The starting design was an antibody Fv modelled against the photosystem II reaction center protein Psb28 of Cyanidioschyzon merolae. It sat across a helix and neighbouring strands of the target, making contact mostly through its heavy chain. Every structure described here, and every verdict on how a mutation affected binding, was computed rather than measured.

Target: MASIQFIQGVDEDIIPTVRLTRSRDGQTGTAVFRFVQPKLLQQQGEITGMYMIDEEGEIVTREVQAKFVNGQPQIIEALYVMKNAQAWERFMRFMNRYAEAKGLSFQRS

Starting design, numbered sequentially along each chain: VH: QVQLVQSGAEVKKPGASVKVSCKAFGYNFLIFNVHWVRQAPGQGLEWVGWIFPIIDETKYAQKFQGRVTMTRDTSISTAYMELSRLRSDDTAVYYCARMVLGSRSSRFDVWGQGTMVTVSS VL: DIQMTQSPSSVSASVGDRVTIACRASQDISSYLNWYQQRPGKAPQLLIYAASTLQSGVPSRFSGSGSGTDFTLTINSLQPEDFATYYCQQATYSTSTFGGGTKLEIK

In silico complex, binder last:
């Protein structure tokens, strides 16, 4: 089953919003994930990245940062950069699986 | 339950345009490509093109370049196919289908019921 | 462009028979081949993807085989509901091509 983890072995149950972009020639793209009050903020483990896990393995991004509201960390944002069409296609397979399993919300680019 | 529901049959004269709708239910419309496939009476299936709703990206079969436009309204989870400068050989049932991406084969796992478009003088 | 050729164009068979349907690609498509069933007056339905993987809910009497350019759909012990037209399809993320279809008729 497709999942997202910030701490290896611990599924994140909060459903993110995702903003996608793709270049006109289809050779690059980005995904920005936004998690409001994710469970990792309530229990601290060592955060090494965001792991997108499915039957094909892992996609990892290290571009993860906390966003603060009223001095408290309330939001985690993760950026995944896709440097070629193959990375885009691999990512979209993960997103299809994750959306079927979790009911994902998306924002338009 | 994943479902695609299409608009009703259309009768058009040569030279006109037709716009067929495909409303999605039970899944995240934004992240699955919607394909259009047509079938002339007594004939096989012919791929027309696709739209990827979240970024409004399209691709059309070469045969239809310049005559087909695919759009969507994300607020009502609906894809559209418009075919212009109709001629009698455009008479067909037009299907929409959702594509599921796979590492070895992408496939159309859910189809709309089809929309008959008849072009006659 | 990749061409998909099905044979035969039609076949007559009886309930209980074993039927095979062939699909040939004009170039190597590895296992990127799907099979669809279309009953009269209905939309197509996915049977098999990736040459040999049964779609959820498809009876085990259906099977697919092949890789490269030559592919086969096999139906063991035909049932009345199996009389339909069958299409192979090569599909990538970007494009799709269907075979011409094989009509399976009751003898």
């Amino acid at each position: 089953m497709a999942s997202i983890q910030f701490i290896q072995g611990v599924d994140e149950d909060i459903i993110p919003t995702v903003r996608l972009t793709r270049s006109r020639d289809g050779q690059t793209g980005t995904a920005v994930f936004r998690f409001v009050q994710p469970k990792l903020l309530q229990q601290q483990g060592e955060i090494t990245g965001m792991y997108m896990i499915d039957e094909e393995g892992e996609i990892v991004t290290r571009e993860v940062q906390a966003k603060f509201v009223n001095g408290q960390p309330q939001i985690i944002e993760a950026l995944y950069v896709m440097k070629n069409a193959q990375a885009w296609e691999r990512f979209m397979r993960f997103m299809n699986r994750y959306a079927e399993a979790k009911g994902l919300s998306f924002q338009r680019s | 339950q994943v479902q695609l529901v299409q608009s009703g049959a259309e009768v058009k004269k040569p030279g006109a345009s037709v716009k067929v709708s495909c409303k999605a239910f039970g899944y995240n419309f934004l992240i699955f490509n919607v394909h259009w496939v047509r079938q002339a009476p007594g004939q096989g299936l012919e791929w027309v093109g696709w739209i990827f709703p979240i970024i409004d990206e399209t691709k059309y079969a070469q045969k239809f370049q310049g005559r087909v436009t695919m759009t969507r309204d994300t607020s009502i989870s609906t894809a559209y196919m418009e075919l212009s400068r109709l001629r009698s050989d455009d008479t067909a049932v037009y299907y929409c289908a959702r594509m599921v991406l796979g590492s070895r084969s992408s496939r159309f796992d859910v189809w709309g019921q089809g929309t008959m478009v008849t072009v006659s003088s | 462009d990749i061409q998909m050729t099905q044979s035969p164009s039609s076949v007559s068979a009886s309930v209980g028979d074993r039927v095979t349907i062939a699909c040939r690609a004009s170039q190597d498509i590895s296992s990127y081949l799907n099979w669809y069933q279309q009953r009269p007056g209905k939309a197509p339905q996915l049977l098999i993807y990736a040459a040999s993987t049964l779609q959820s809910g498809v009876p085990s009497r259906f099977s697919g085989s092949g890789s490269g350019t030559d592919f086969t759909l096999t139906i063991n012990s035909l049932q009345p509901e199996d009389f339909a037209t069958y299409y192979c399809q090569q599909a990538t993320y970007s494009t799709s091509t269907f075979g011409g279809g094989t009509k399976l008729e009751i003898k």

In CDR-H1, heavy-chain N28, L30 and I31 gathered around target F106, while F32 lay against target N96 and E100. In CDR-H2, F52, I54 and I55 covered a hydrophobic surface formed by target L20, W88, M92 and F106. Heavy-chain L101 in CDR-H3 rested on the helix, and light-chain Y93 met target E89. Salt bridges joined heavy-chain E57 to target R22 and heavy-chain R98 to target E100. Each design was made from, and compared with, the best one so far, termed the template.

## Heavy-chain G102Q

When G102Q was introduced, the predicted complex was far weaker. This CDR-H3 glycine had only grazed target R93, yet the mutant could not be placed reliably on the target. So slight a contact did not explain the loss, although the loop may have needed glycine's small size or backbone freedom.

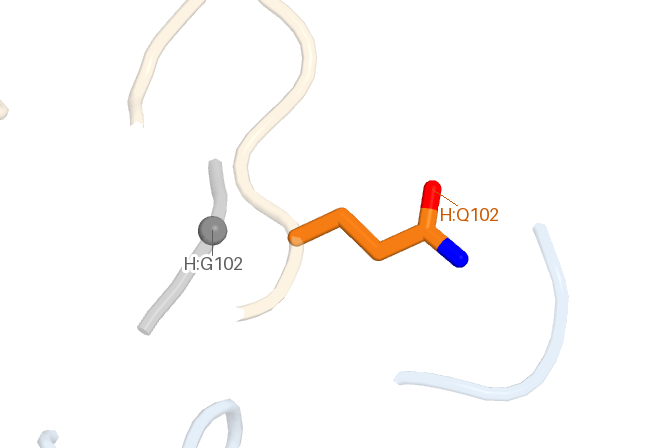
Heavy-chain G102Q, with the template laid onto the new pose, the old residue gray and the new orange; target residues, elsewhere blue, were too distant to draw. Dashes in these pictures mark polar contacts in a single prediction; the text counts only contacts that most of the models share.

## Heavy-chain I54D

With I54D made, binding was predicted to be severely compromised. The CDR-H2 isoleucine had nestled against target L20 and F106, and aspartate gave no dependable pose. Burying a charge against these nonpolar side chains was probably too costly.

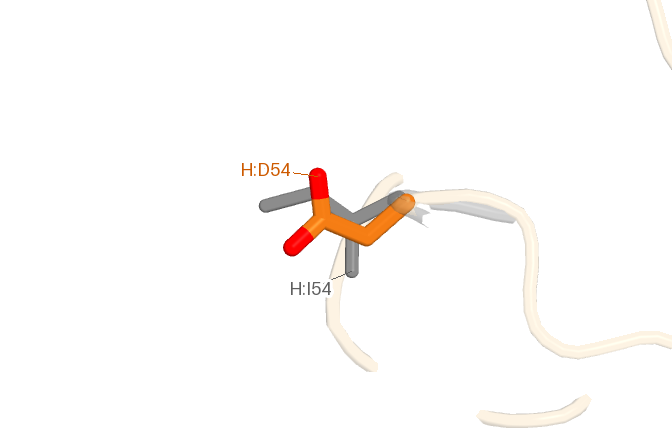
Heavy-chain I54D, with the template superposed on the new pose and no target residue near enough to show.

## Heavy-chain L30E+M99L+S106Y

After L30E+M99L+S106Y, the antibody was expected to bind more tightly, and this design became the template. In CDR-H3, S106 had made no lasting contact, whereas tyrosine hydrogen-bonded to target E89 and R93 and lay against the latter. Heavy-chain E30 gave up the leucine's contact with target F106, and L99, like the methionine, merely brushed target N96. Elsewhere, light-chain Y93 gained target W88 and heavy-chain S103 left target R93. The new tyrosine's reach and hydroxyl offered the likeliest explanation, but no design isolated it.

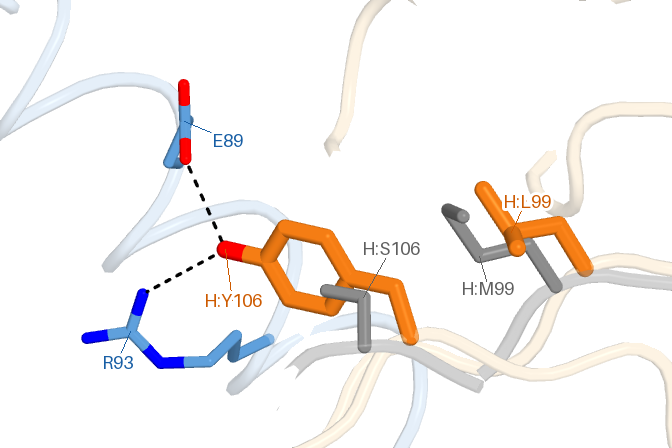
Heavy-chain S106Y and M99L with target E89 and R93.

## Heavy-chain S103P+Y106N + light-chain Y93L

With heavy-chain S103P+Y106N and light-chain Y93L, the modelled grip was far worse, and no convincing pose emerged. In the template, heavy-chain S103 had touched target E56, while the two tyrosines had hydrogen-bonded to target W88, E89 and R93. Removing both rings plausibly undid that network, although proline could also have distorted CDR-H3.

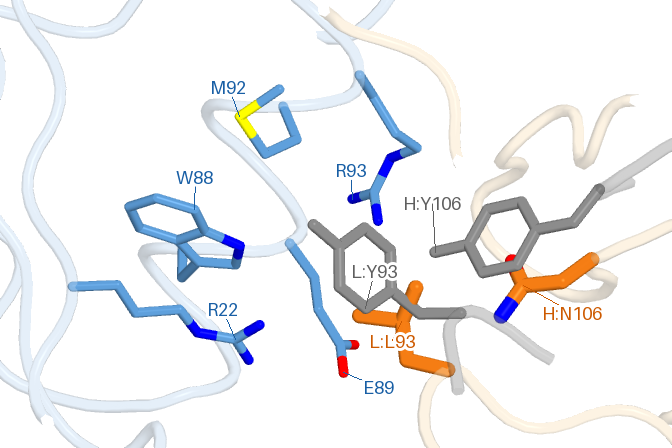
Light-chain Y93L and heavy-chain Y106N with target R22, W88, E89, M92 and R93.

## Heavy-chain F32S

F32S gave what was predicted to be a much poorer binder. The CDR-H1 ring had covered target N96 and E100, and without it the binding position became uncertain. Serine was presumably too small to supply a comparable surface, even against polar partners.

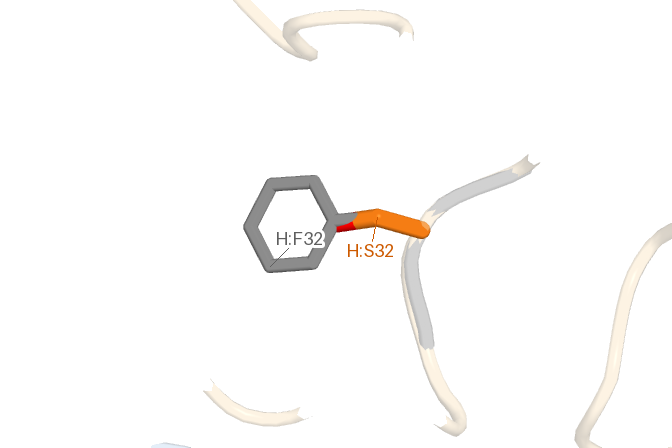
Heavy-chain F32S, with the template overlaid on the new pose and no target residue within drawing range.

## Heavy-chain N28T

Computed against the template, N28T was strongly positive for binding and was carried forward. In that template, the CDR-H1 asparagine had only skimmed target A99. Threonine settled against target F106, and heavy-chain E30 now reached the same ring. A compact, branched side chain bearing a methyl group seemed to suit this aromatic patch.

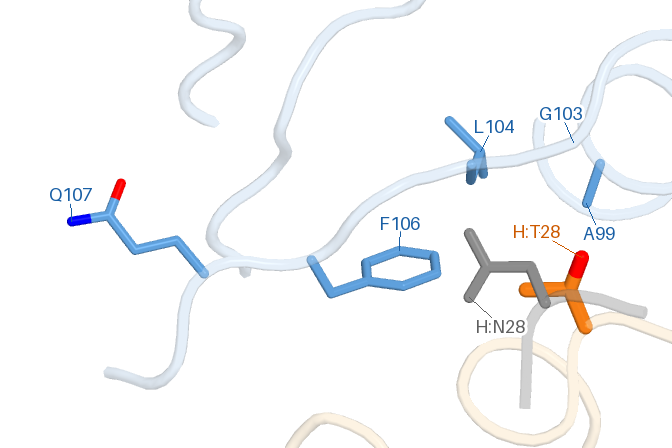
Heavy-chain N28T with target A99, G103, L104, F106 and Q107.

## Heavy-chain V100D

When V100D was introduced, the predicted complex was about as tight as before, and the template was retained. Both side chains at this CDR-H3 position scarcely met target N96, which may explain why a charge was tolerated. Heavy-chain G102 gained a backbone hydrogen bond to target R97, and heavy-chain R104 a salt bridge to target E56. These gains were perhaps offset as heavy-chain S103 and Y106 parted from target E56 and R93, respectively.

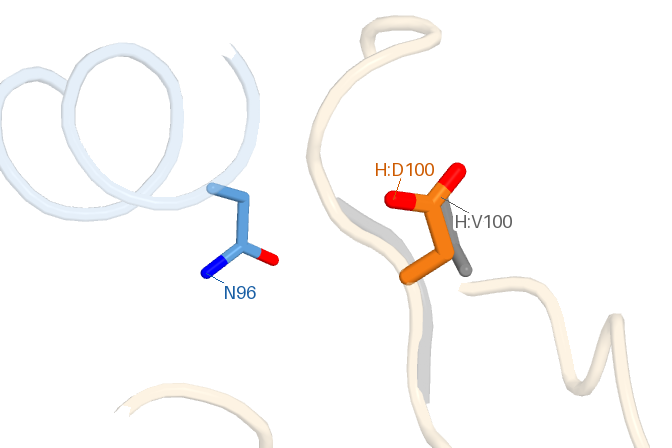
Heavy-chain V100D beside target N96.

## Heavy-chain F52D+Y106N+R107A

Once F52D+Y106N+R107A was made, predicted binding was badly impaired, with no trustworthy pose. Heavy-chain F52 had pressed against target L20, W88 and M92, a poor setting for aspartate. Heavy-chain Y106 had bonded to target E89 and R93, while R107 had no persistent partner on the target. The aromatic losses were the likelier causes, though their effects could not be separated.

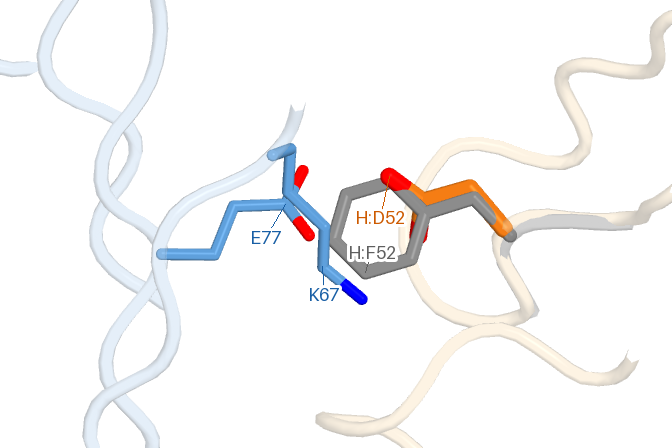
Heavy-chain F52D with target K67 and E77, the template laid onto the new pose.

## Heavy-chain F32K+L101Q+S103R

After F32K+L101Q+S103R, the antibody was expected to bind far more loosely and could not be positioned with confidence. Heavy-chain L101 had fitted against target M92, R93 and N96, with a backbone hydrogen bond to N96. Making both it and F32 polar probably undermined packing along the helix, whatever arginine might have offered near target E56, the partner of S103.

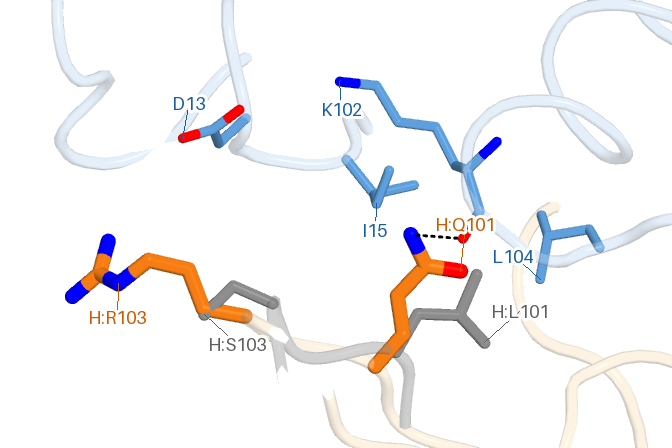
Heavy-chain L101Q and S103R with target D13, I15, K102 and L104, the template overlaid on the new pose.

## Heavy-chain T28L

With T28L, the modelled grip was worse. Leucine kept the contact with target F106 and added A99, and heavy-chain E30 formed a salt bridge with target R108. However, heavy-chain E30 and I54 both left target F106, and heavy-chain Y106 no longer lay against target R93. The larger side chain may have gained its own contacts at the expense of the wider fit.

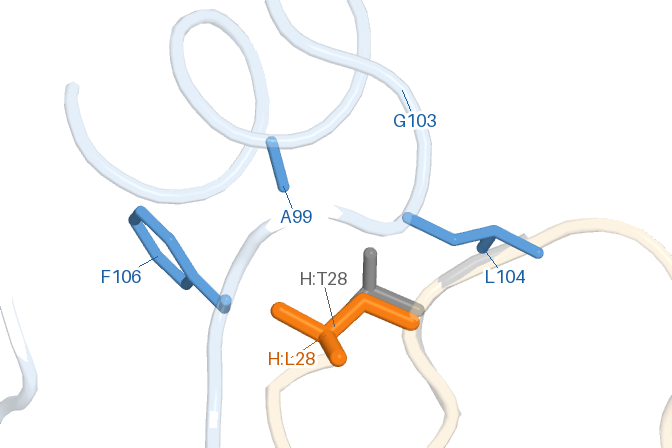
Heavy-chain T28L with target A99, G103, L104 and F106.

## Heavy-chain E30M+I31M+L101E

E30M+I31M+L101E was predicted to be a far worse binder and yielded no reliable pose. Heavy-chain E30 and I31 had shared target F106, with I31 also meeting target M95 and N96. Glutamate in place of L101 would have brought a charge close to target M92, a plausible penalty, but the two new methionines could also have contributed.

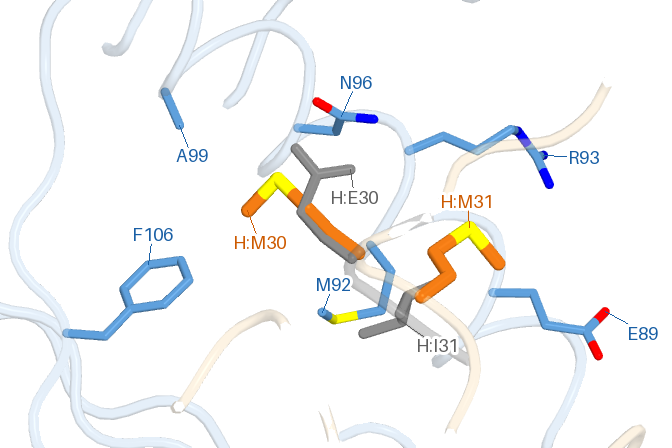
Heavy-chain I31M and E30M with target E89, M92, R93, N96, A99 and F106, the template superposed on the new pose.

## Heavy-chain I31Y+G102W+Y106V

Computed against the template, I31Y+G102W+Y106V was strongly negative for binding and left the pose unresolved. Large rings may have crowded the places of heavy-chain I31, against target M95 and F106, and heavy-chain G102, beside target R93 and R97. Valine also lacked the hydrogen-bonding hydroxyl of Y106, so no single cause could be assigned.

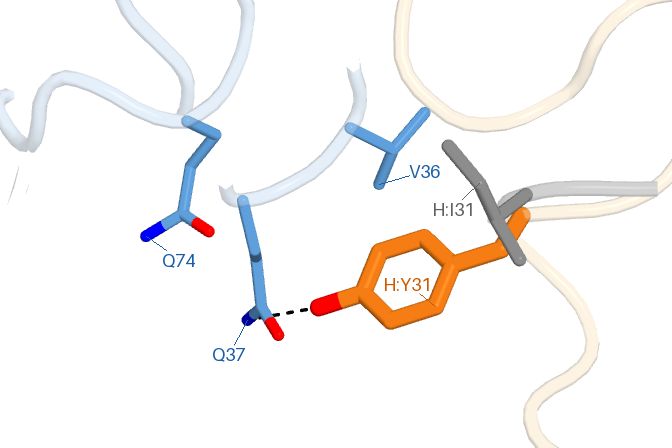
Heavy-chain I31Y with target V36, Q37 and Q74, the template laid onto the new pose.

## Heavy-chain E30F

When E30F was introduced, the predicted complex was slightly tighter, and this design became the template. Glutamate had touched only target F106, whereas phenylalanine spread across L104, S105 and F106, a largely nonpolar stretch that probably suited a ring. Heavy-chain T28 and I31 traded target F106 for A99 and L104, respectively, which may have limited the gain.

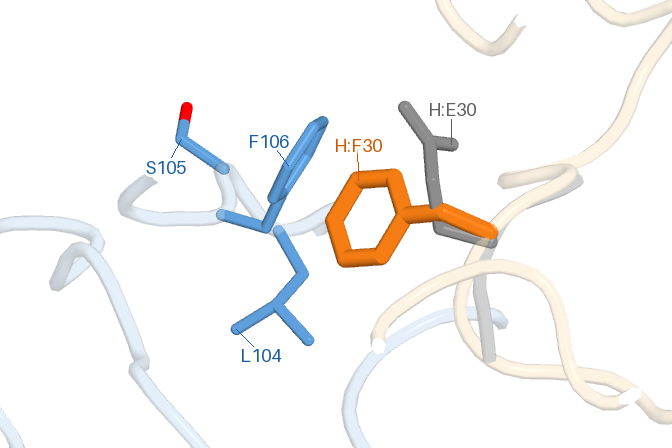
Heavy-chain E30F with target L104, S105 and F106.

## Heavy-chain F30T+N33Y + light-chain Y93L

With heavy-chain F30T+N33Y and light-chain Y93L made, binding was predicted to suffer. Heavy-chain T30 retained only target F106. Light-chain L93 kept target E89 but lost R22 and W88, including the hydrogen bond to W88. Heavy-chain Y33 formed its own bond to W88, where asparagine had made no stable contact, but this apparently could not offset the losses.

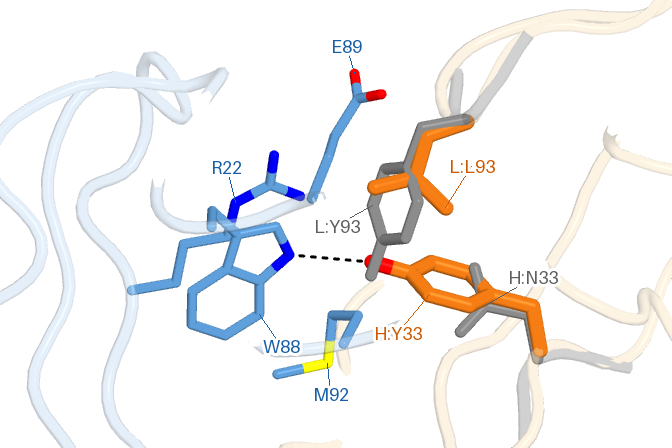
Light-chain Y93L and heavy-chain N33Y with target R22, W88, E89 and M92.

## The final design and the target's preferences

The best design of the series carried heavy-chain N28T+L30F+M99L+S106Y. It was predicted to bind far better than the starting design, through a confidently modelled interface.

Final design: VH: QVQLVQSGAEVKKPGASVKVSCKAFGYTFFIFNVHWVRQAPGQGLEWVGWIFPIIDETKYAQKFQGRVTMTRDTSISTAYMELSRLRSDDTAVYYCARLVLGSRSYRFDVWGQGTMVTVSS VL: DIQMTQSPSSVSASVGDRVTIACRASQDISSYLNWYQQRPGKAPQLLIYAASTLQSGVPSRFSGSGSGTDFTLTINSLQPEDFATYYCQQATYSTSTFGGGTKLEIK

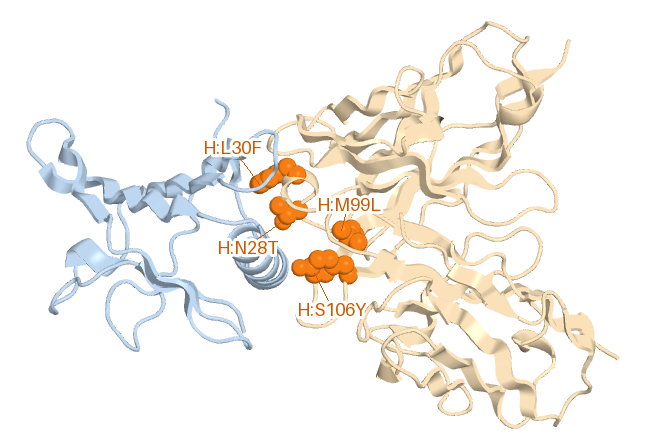
The final complex, with the target pale blue, the antibody pale orange and side chains differing from the start as orange spheres.

The predictions favored a nonpolar core of heavy-chain F52 and I54 over target L20, W88, M92 and F106, with heavy-chain I31, F32 and L101 along the helix. Near target F106, they preferred threonine to asparagine or leucine at heavy-chain position 28 and, slightly, phenylalanine to glutamate at position 30. Around target W88, E89 and R93, they favored hydrogen-bonding tyrosines at heavy-chain 106 and light-chain 93, although these, like I31, F52 and L101, were varied only in combination. The salt bridges from heavy-chain E57 and R98 persisted but went untested.

Charge was tolerated at peripheral heavy-chain position 100. The changes the predictions argued against were charged or polar residues in the core, removal of the interface's aromatic rings, and bulkier replacements for heavy-chain G102.